# Fitting a minibinder to an SDR oxidoreductase

The surface this binder covers runs from a charged patch of arginine, histidine and aspartate, across a hydrophobic loop, to a group of aromatic side chains. It belongs to an SDR family NAD(P)-dependent oxidoreductase from Gammaproteobacteria.

Target sequence: MITGANRGIGYEIAKGLAALGHIRVLVAARHEPDAEAAAKRIGRSAVGVELTLNSTDRTRMQAQAIQQVLGPVDILVNNAGVMLPGDAMQTSLDNLNQSLATHTIGPFTLSQIFAEGMQARQWGRIVNLSSGWGCFYEGLEGPAAYSISKAALNAVTVCFARALGPCIKVNAACPGWVRTRMGGEEAPRSAEEGAQTPIWLATLDDEGPTGKLFRDKREIDW

Starting 91-residue binder: RIYTLEELGIELDNEVEVEEGESIESAVLTKIEEELAKHGLYLFPNEALGMDIEEVDEDEATVTNLYFVAKTEDGEIKEVVVPNPIKATKN

Folding the sequences together gives this model.
Amino acid sequence: MITGANRGIGYEIAKGLAALGHIRVLVAARHEPDAEAAAKRIGRSAVGVELTLNSTDRTRMQAQAIQQVLGPVDILVNNAGVMLPGDAMQTSLDNLNQSLATHTIGPFTLSQIFAEGMQARQWGRIVNLSSGWGCFYEGLEGPAAYSISKAALNAVTVCFARALGPCIKVNAACPGWVRTRMGGEEAPRSAEEGAQTPIWLATLDDEGPTGKLFRDKREIDW
Amino acid sequence: RIYTLEELGIELDNEVEVEEGESIESAVLTKIEEELAKHGLYLFPNEALGMDIEEVDEDEATVTNLYFVAKTEDGEIKEVVVPNPIKATKN
Repeated sequence: MITGANRGIGYEIAKGLAALGHIRVLVAARHEPDAEAAAKRIGRSAVGVELTLNSTDRTRMQAQAIQQVLGPVDILVNNAGVMLPGDAMQTSLDNLNQSLATHTIGPFTLSQIFAEGMQARQWGRIVNLSSGWGCFYEGLEGPAAYSISKAALNAVTVCFARALGPCIKVNAACPGWVRTRMGGEEAPRSAEEGAQTPIWLATLDDEGPTGKLFRDKREIDW
Repeated sequence: RIYTLEELGIELDNEVEVEEGESIESAVLTKIEEELAKHGLYLFPNEALGMDIEEVDEDEATVTNLYFVAKTEDGEIKEVVVPNPIKATKN
């Protein structure tokens, strides 16, 4: 299952995984029509699902219903994101809470729910879409709510990697700046290019890394 | 510094048509991307936008507090607000 998968990097991750021919993808989005439209464009038996990350109780209920109706989730990609304004002194607590809900608490909740089945099957992949603005090494230079909540997602990655052991891989990816509809020599990377590291992490063999942060398939500092 | 679209020389229609089976958020995002592309601007990764949506009735909503981060072709990062409300209508 890929969250925020109706367009952009999340869509390209879902499309890339579906193209492998042995992975059935769940396209999760906040709005069911957007999820279904994206799943239809992917084809290959892809399914659109509604998923909200702004209410822990709704997120839990939706994730449990998805497992009951559509079967176990072996690969979780936490890609959904939000960008809210303000430095530490200017941002609202509401902006911080929304950012934490989408970037941190939602991924934590989904990881707990789906990891139970991954432990029972002794296999799973959790990929958390982070950012350079969530890295202490890079100085947390984004809007405060974004930087804080992405840094917390990095901590979620490490904590689940420790708890789930070697058969279940839990890693973070930094996609870099991604263009969605533009060409040109100096344009940021494409959404397809930004999807390559997350796809690689979602399909690691048993000897692959866990509890690490990657950009361009290379380990980087937290 | 937070810029308005006007300060960046970008003019945006205050109305957007929402297609059948399309969310208001998706319609607004598409409109923003199209306008930014004309001016050599790229949205921040994962298409993260801030907005508030107030549904007026079954066929109409108002979008306020629209905020995003974009990069110029020169690599400059700009925080952007759209101060004027956007009227979203279903057809």

Every structure and binding outcome here is computed; none comes from a measurement. Each round makes two replacements in the parent sequence, the best design so far, and they carry forward only where stated. Residues belong to the binder unless marked as the target's.

## Round 1: alanine 37 to glutamate, phenylalanine 44 to alanine

Helical Ala37 makes no steady contact, while loop residue Phe44 rests against target Met83, Trp133, Tyr146 and Trp177. Do these replacements strengthen the binder's hold?

Prediction: No, binding gets weaker. Ala44 only grazes target Met83 and Trp177, so lost aromatic packing is the likely cause.

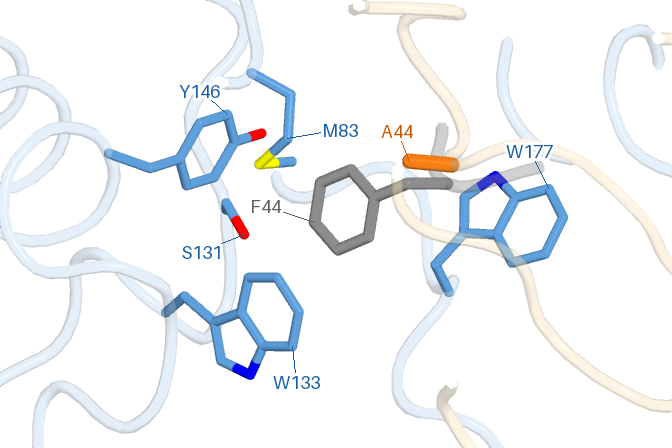
Phenylalanine 44 (gray) to alanine (orange), with target Met83, Trp133, Tyr146 and Trp177 in blue. Each close-up shows one of several predicted models, with close polar atoms joined by dashes; some don't hold up in repeat predictions, and the text doesn't count them.

## Round 2: asparagine 14 to aspartate, leucine 29 to valine

Loop residue Asn14 has no steady partner; helical Leu29 leans on target Arg7. Is binding worse or better with this pair?

Prediction: Better, and both replacements enter the parent sequence. Val29 still meets target Arg7, the binder shifts, and Pro45 gains target Met83. A smaller side chain may let the helix settle, though either replacement could be responsible.

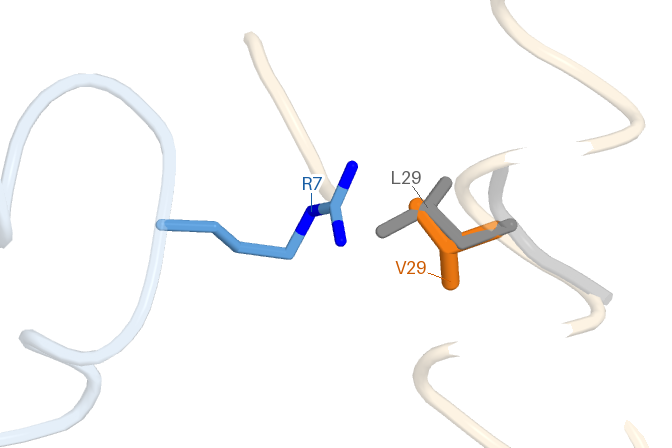
Leucine 29 to valine beside target Arg7.

## Round 3: glutamate 47 to tyrosine, valine 69 to phenylalanine

Loop residue Glu47 salt-bridges target Arg7 and touches target Gly8; strand residue Val69 meets target Met83 and Trp133. Would these replacements make the complex more or less stable?

Prediction: Much less stable, with no reliable placement of the binder. Lost charge pairing or crowding by the rings could explain it.

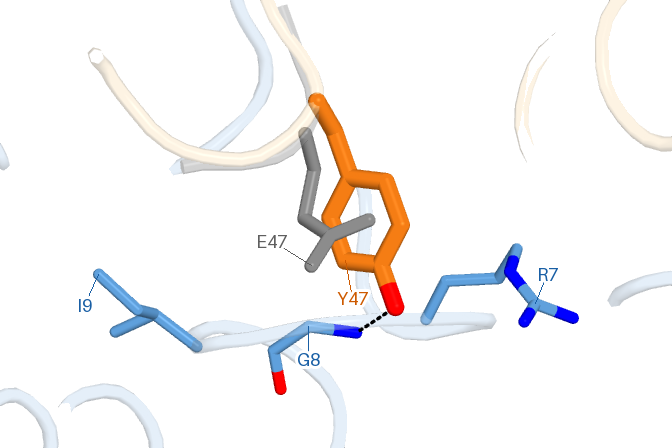
Glutamate 47 to tyrosine near target Arg7, Gly8 and Ile9.

## Round 4: aspartate 52 to glutamate, valine 81 to isoleucine

Neither strand residue steadily touches the target. Does this variant gain or lose affinity?

Prediction: It loses affinity. Both positions stay out of contact, while Pro45 loses target Met83 and Tyr146 and Lys71 gains target Pro188. Any effect appears indirect.

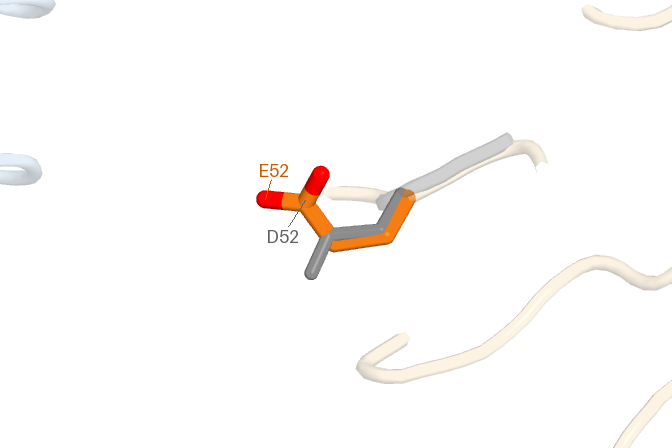
Aspartate 52 to glutamate, with no target residue close enough to draw.

## Round 5: phenylalanine 44 to alanine, lysine 71 to glutamine

Phe44 lies against target Trp133 and Trp177, and strand residue Lys71 shares the latter. Is this variant at least as good as the parent sequence?

Prediction: No, it falls far short, and its binding position is uncertain. Both replacements probably strip packing from target Trp177.

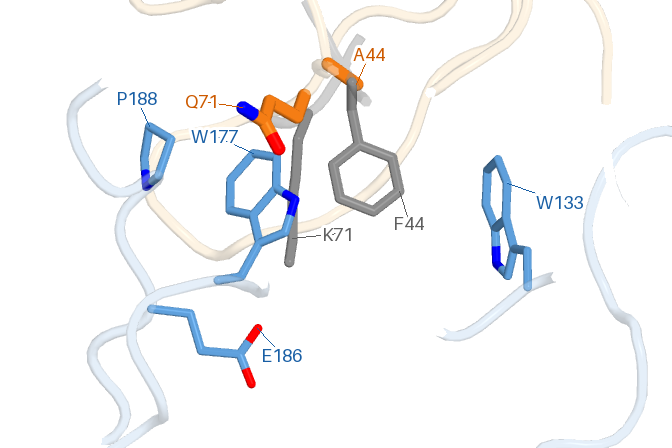
Phenylalanine 44 to alanine and lysine 71 to glutamine, overlaid on the parent's pose near target Trp133 and Trp177.

## Round 6: serine 23 to leucine, glycine 50 to methionine

Loop residue Ser23 touches target His31 and hydrogen-bonds to target Asp34; strand residue Gly50 pairs backbones with target Met83. Do these replacements tighten the hold?

Prediction: No, binding gets much weaker, and no dependable arrangement emerges. Leucine lacks serine's hydroxyl, and methionine may force the paired backbones apart.

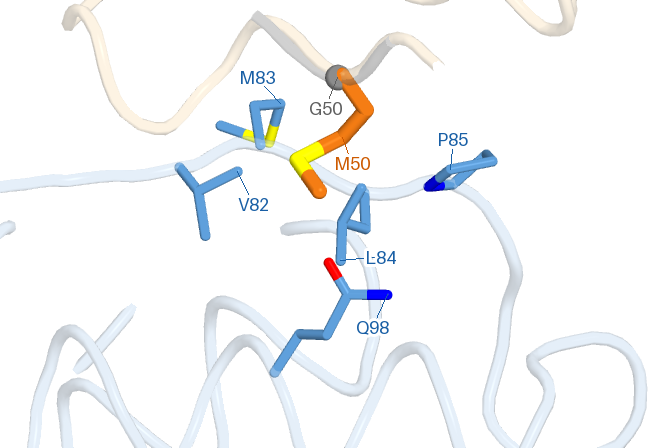
Glycine 50 to methionine, overlaid on the parent's pose near target Met83 and Leu84.

## Round 7: alanine 48 to threonine, tyrosine 67 to phenylalanine

Loop residue Ala48 touches target Val82; strand residue Tyr67 covers target Met83, Leu84 and Pro85. Is binding worse or better after these replacements?

Prediction: Worse. Thr48 adds target Gly81 and Met83, Phe67 adds target Pro143, and Pro45 trades target Tyr146 for target Trp177. These contacts do not readily explain the loss.

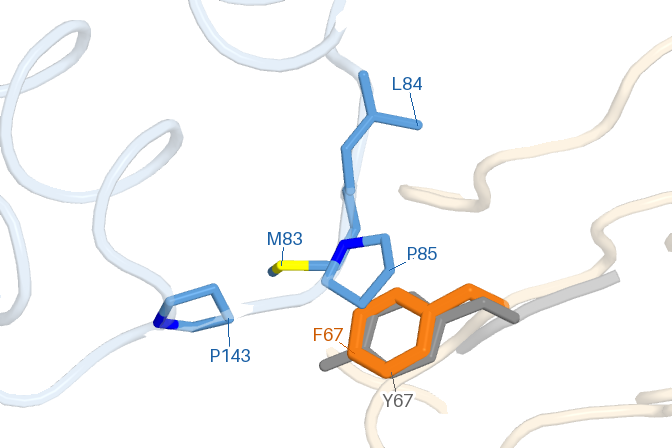
Tyrosine 67 to phenylalanine beside target Met83, Leu84, Pro85 and Pro143.

## Round 8: glutamate 47 to arginine, lysine 71 to methionine

Glu47 pairs with target Arg7, and Lys71 rests on target Trp177. With these replacements, would the complex be more or less stable?

Prediction: Far less stable, without a trustworthy binding position. Arg47 would plausibly repel target Arg7, which glutamate attracts.

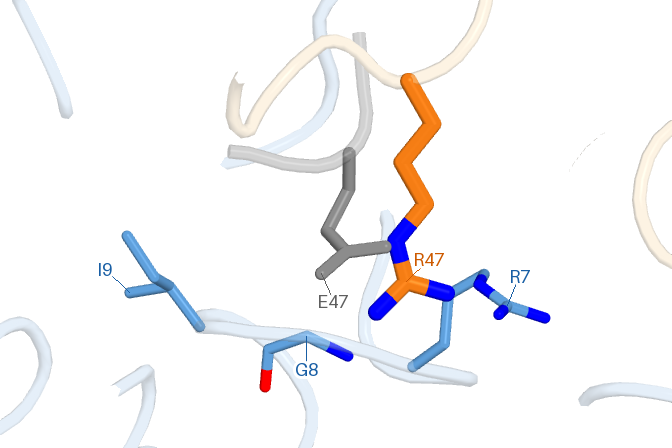
Glutamate 47 to arginine, overlaid on the parent's pose near target Arg7 and Gly8.

## Round 9: glycine 50 to phenylalanine, tyrosine 67 to asparagine

Gly50 and Tyr67 both hold the target's Met83 loop. Is affinity gained or lost?

Prediction: Much is lost. The binder shifts, Phe50 meets target Leu84 and Gln98 without the backbone bond, and Asn67 keeps only target Pro85. The new packing apparently cannot replace the original fit.

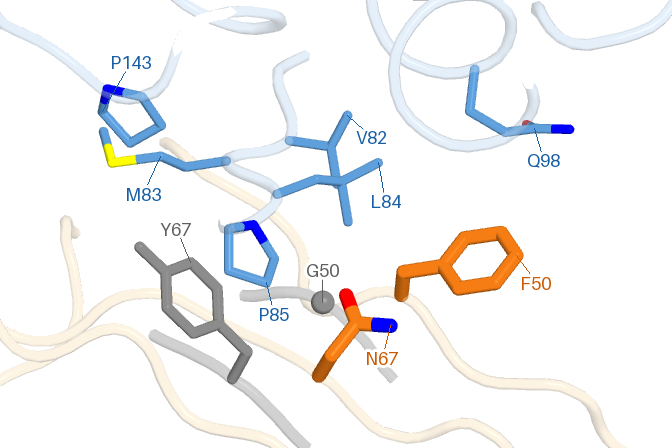
Glycine 50 to phenylalanine and tyrosine 67 to asparagine near target Met83, Leu84, Pro85 and Gln98.

## Round 10: proline 45 to methionine, glycine 50 to tyrosine

Loop residue Pro45 nestles among target Met83, Trp133 and Tyr146; Gly50 bonds to that methionine's backbone. Does this variant at least match the parent sequence?

Prediction: No, it falls far short and cannot be placed reliably. Proline may brace the loop, and bulk at position 50 again looks obstructive.

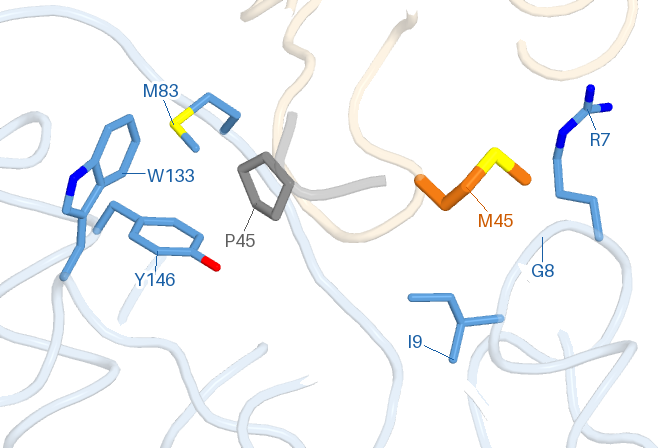
Proline 45 to methionine, overlaid on the parent's pose near target Met83, Trp133 and Tyr146.

## Round 11: phenylalanine 44 to isoleucine, leucine 49 to aspartate

Phe44 contacts target Trp133 and Trp177, while loop residue Leu49 brushes target Val82 and Met83. Does this pair strengthen binding?

Prediction: No, binding weakens sharply, leaving no convincing pose. Isoleucine lacks a flat ring, and aspartate probably sits poorly beside hydrophobic residues.

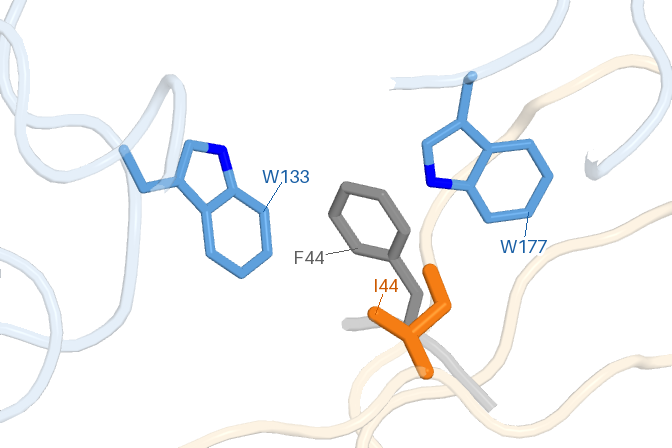
Phenylalanine 44 to isoleucine, overlaid on the parent's pose near target Trp133 and Trp177.

## Round 12: valine 29 to isoleucine, glutamate 47 to phenylalanine

Val29 touches target Arg7, which also salt-bridges Glu47. Is binding worse or better with these replacements?

Prediction: Far worse. Ile29 keeps its partner, while Phe47 meets target Gly8, Ile9 and Ala191. That packing seems a poor substitute for negative charge.

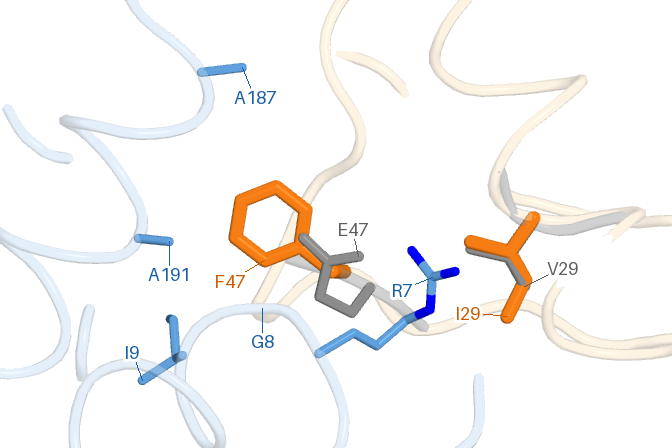
Valine 29 to isoleucine and glutamate 47 to phenylalanine near target Arg7, Gly8, Ile9 and Ala191.

## Round 13: serine 23 to aspartate, tyrosine 42 to leucine

Ser23 hydrogen-bonds to target Asp34, and strand residue Tyr42 lies on target Pro188. Would the altered complex be more or less stable?

Prediction: Much less stable. Asp23 sits against target Asp34, where like charges probably repel. The binder shifts, Leu42 meets target Met182, and Glu25 replaces Glu33 in bridging to target Arg7.

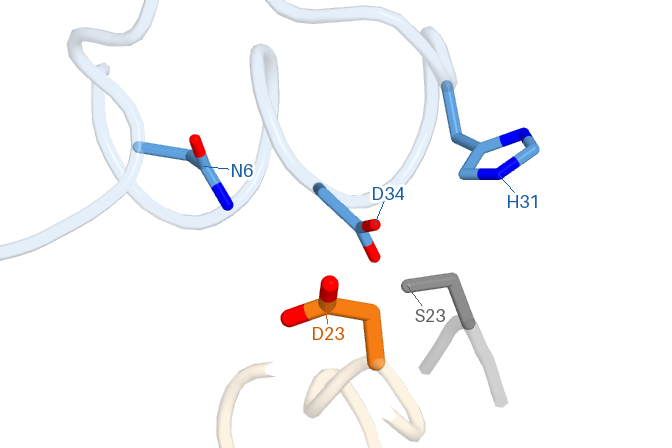
Serine 23 to aspartate beside target Asn6, His31 and Asp34.

## Round 14: valine 29 to leucine, threonine 30 to asparagine

On the helix, Val29 touches target Arg7, while Thr30 has no steady partner. Does this variant gain or lose affinity?

Prediction: It loses affinity, although Leu29 keeps target Arg7 and Asn30 hydrogen-bonds to it. The contacts offer no explanation, but round 2 also suggests leucine fits less well.

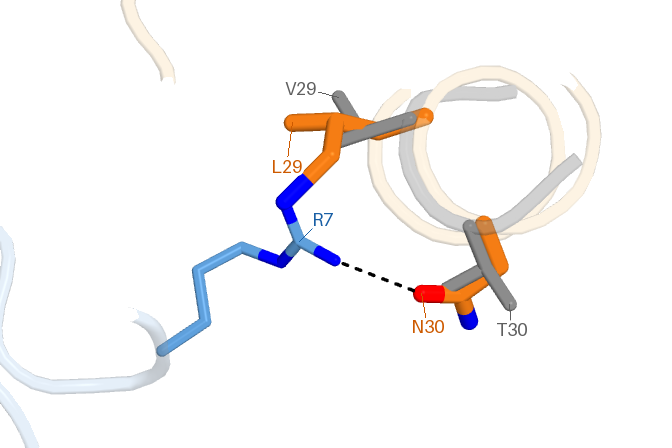
Valine 29 to leucine and threonine 30 to asparagine beside target Arg7.

## Round 15: valine 29 to glutamine, glutamate 47 to aspartate

Val29 and Glu47 both engage target Arg7, and Glu47 also touches target Gly8. Does this variant clear the bar set by the parent sequence?

Prediction: Yes, and surpasses it, becoming the new parent sequence. Gln29 stays against target Arg7, and Asp47 exchanges the salt bridge for a hydrogen bond to target Gly8's backbone. Ser26 gains hydrogen bonds to target Arg7, and Leu49 pairs backbones with target Met83. The shorter acid may draw the loop closer, though glutamine's contribution cannot be separated.

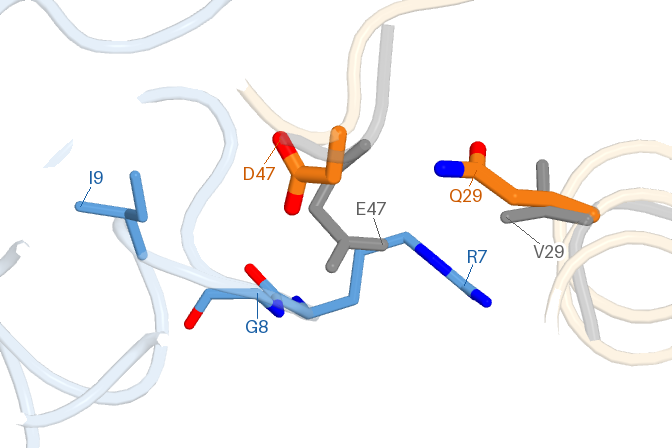
Valine 29 to glutamine and glutamate 47 to aspartate near target Arg7, Gly8 and Ile9.

## Round 16: glutamate 25 to arginine, aspartate 47 to leucine

Helical Glu25 salt-bridges target Arg30 and hydrogen-bonds to target His31; Asp47 bonds to target Gly8. Do these replacements strengthen the hold?

Prediction: No, binding gets far weaker, and the binder's position is unresolved. Arg25 likely repels target Arg30, and leucine's side chain cannot hydrogen-bond.

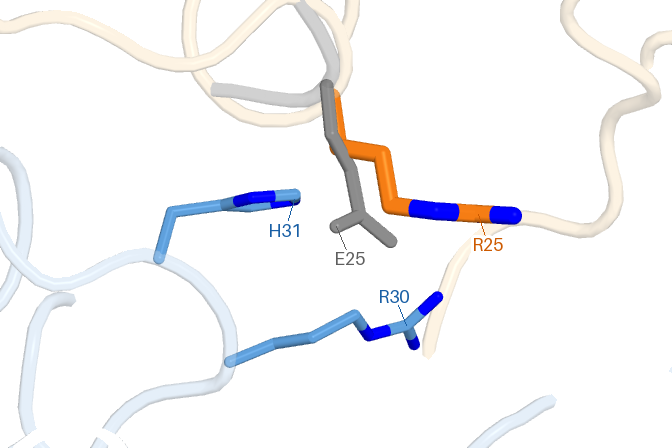
Glutamate 25 to arginine, overlaid on the parent's pose near target Arg30 and His31.

## Round 17: glutamine 29 to leucine, tyrosine 67 to phenylalanine

Gln29 rests on target Arg7, and Tyr67 on the target's Met83 loop. Is binding worse or better with this pair?

Prediction: Far worse. Both positions keep their partners and Phe67 adds target Pro143, but Ser26 loses its backbone bond to target Arg7 and Ala48 loses target Gly81. The removed polar groups may help align the interface.

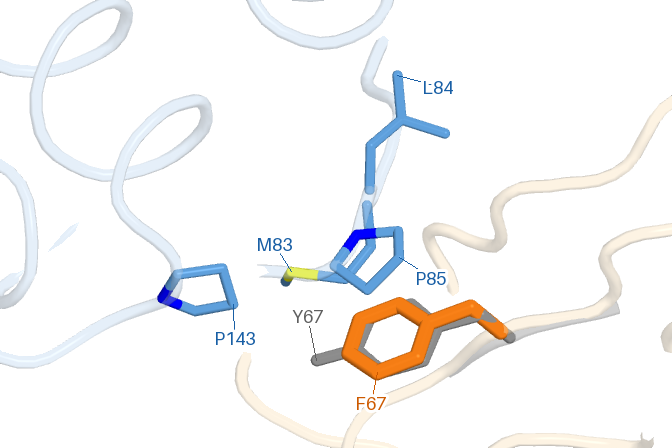
Tyrosine 67 to phenylalanine near target Met83, Leu84, Pro85 and Pro143.

## Round 18: aspartate 47 to leucine, glutamate 73 to aspartate

Asp47 bonds to target Gly8, while loop residue Glu73 only skims target Glu186. Would these replacements leave the complex more or less stable?

Prediction: Far less stable, with no credible docking position. Losing the acid at 47 is the likelier cause, since the other replacement is conservative and peripheral.

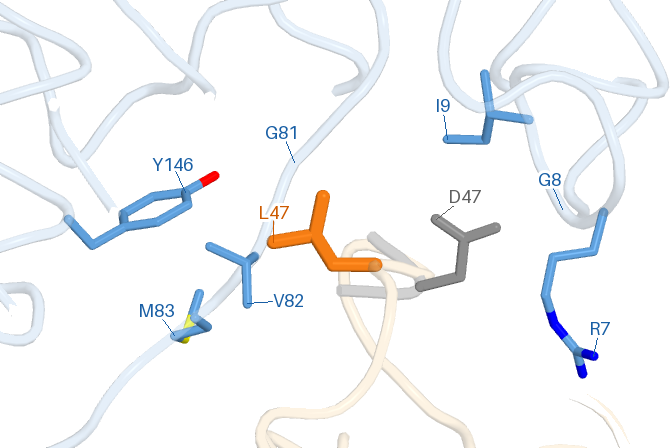
Aspartate 47 to leucine near target Arg7, Gly8 and Ile9.

## What this target wants from a binder

The best design comes from round 15. It carries asparagine 14 to aspartate, leucine 29 to glutamine and glutamate 47 to aspartate, and is predicted to bind far better than the start, with a confidently modelled interface.

Final sequence: RIYTLEELGIELDDEVEVEEGESIESAVQTKIEEELAKHGLYLFPNDALGMDIEEVDEDEATVTNLYFVAKTEDGEIKEVVVPNPIKATKN

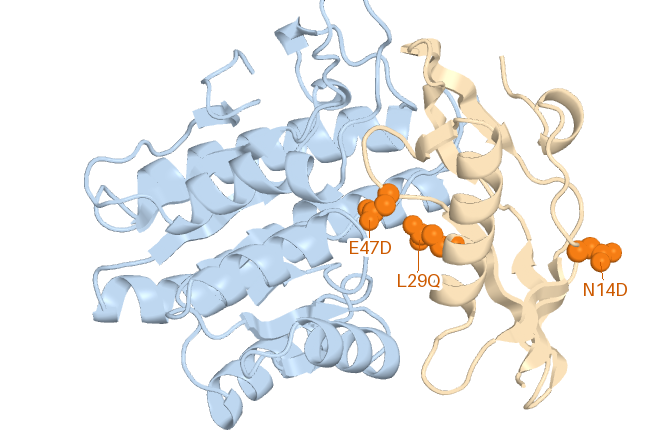
The final complex, with the target pale blue, the binder pale orange and the changed side chains as orange spheres.

Because replacements come in pairs, single-position lessons remain inferences. At the charged patch, the predictions favor polar partners: Ser23 for target Asp34, Glu25 for target Arg30, and Ser26, Gln29, Thr30 and Glu33 around target Arg7. They also favor an acid at 47, with aspartate bonding to target Gly8 in the best design.

Along the target's Met83 loop, they favor small Ala48 and Gly50, backbone bonds from Leu49 and Gly50, and cover from Tyr67. Hydrophobic Phe44, Pro45, Val69 and Ile77 meet the aromatic group around target Trp133, while Tyr42 covers target Pro188.

The predictions argue against bulk at 50, losing the ring at 44, leucine at 29, hydrophobic or positive side chains at 47, and like charges facing target Asp34 or Arg30.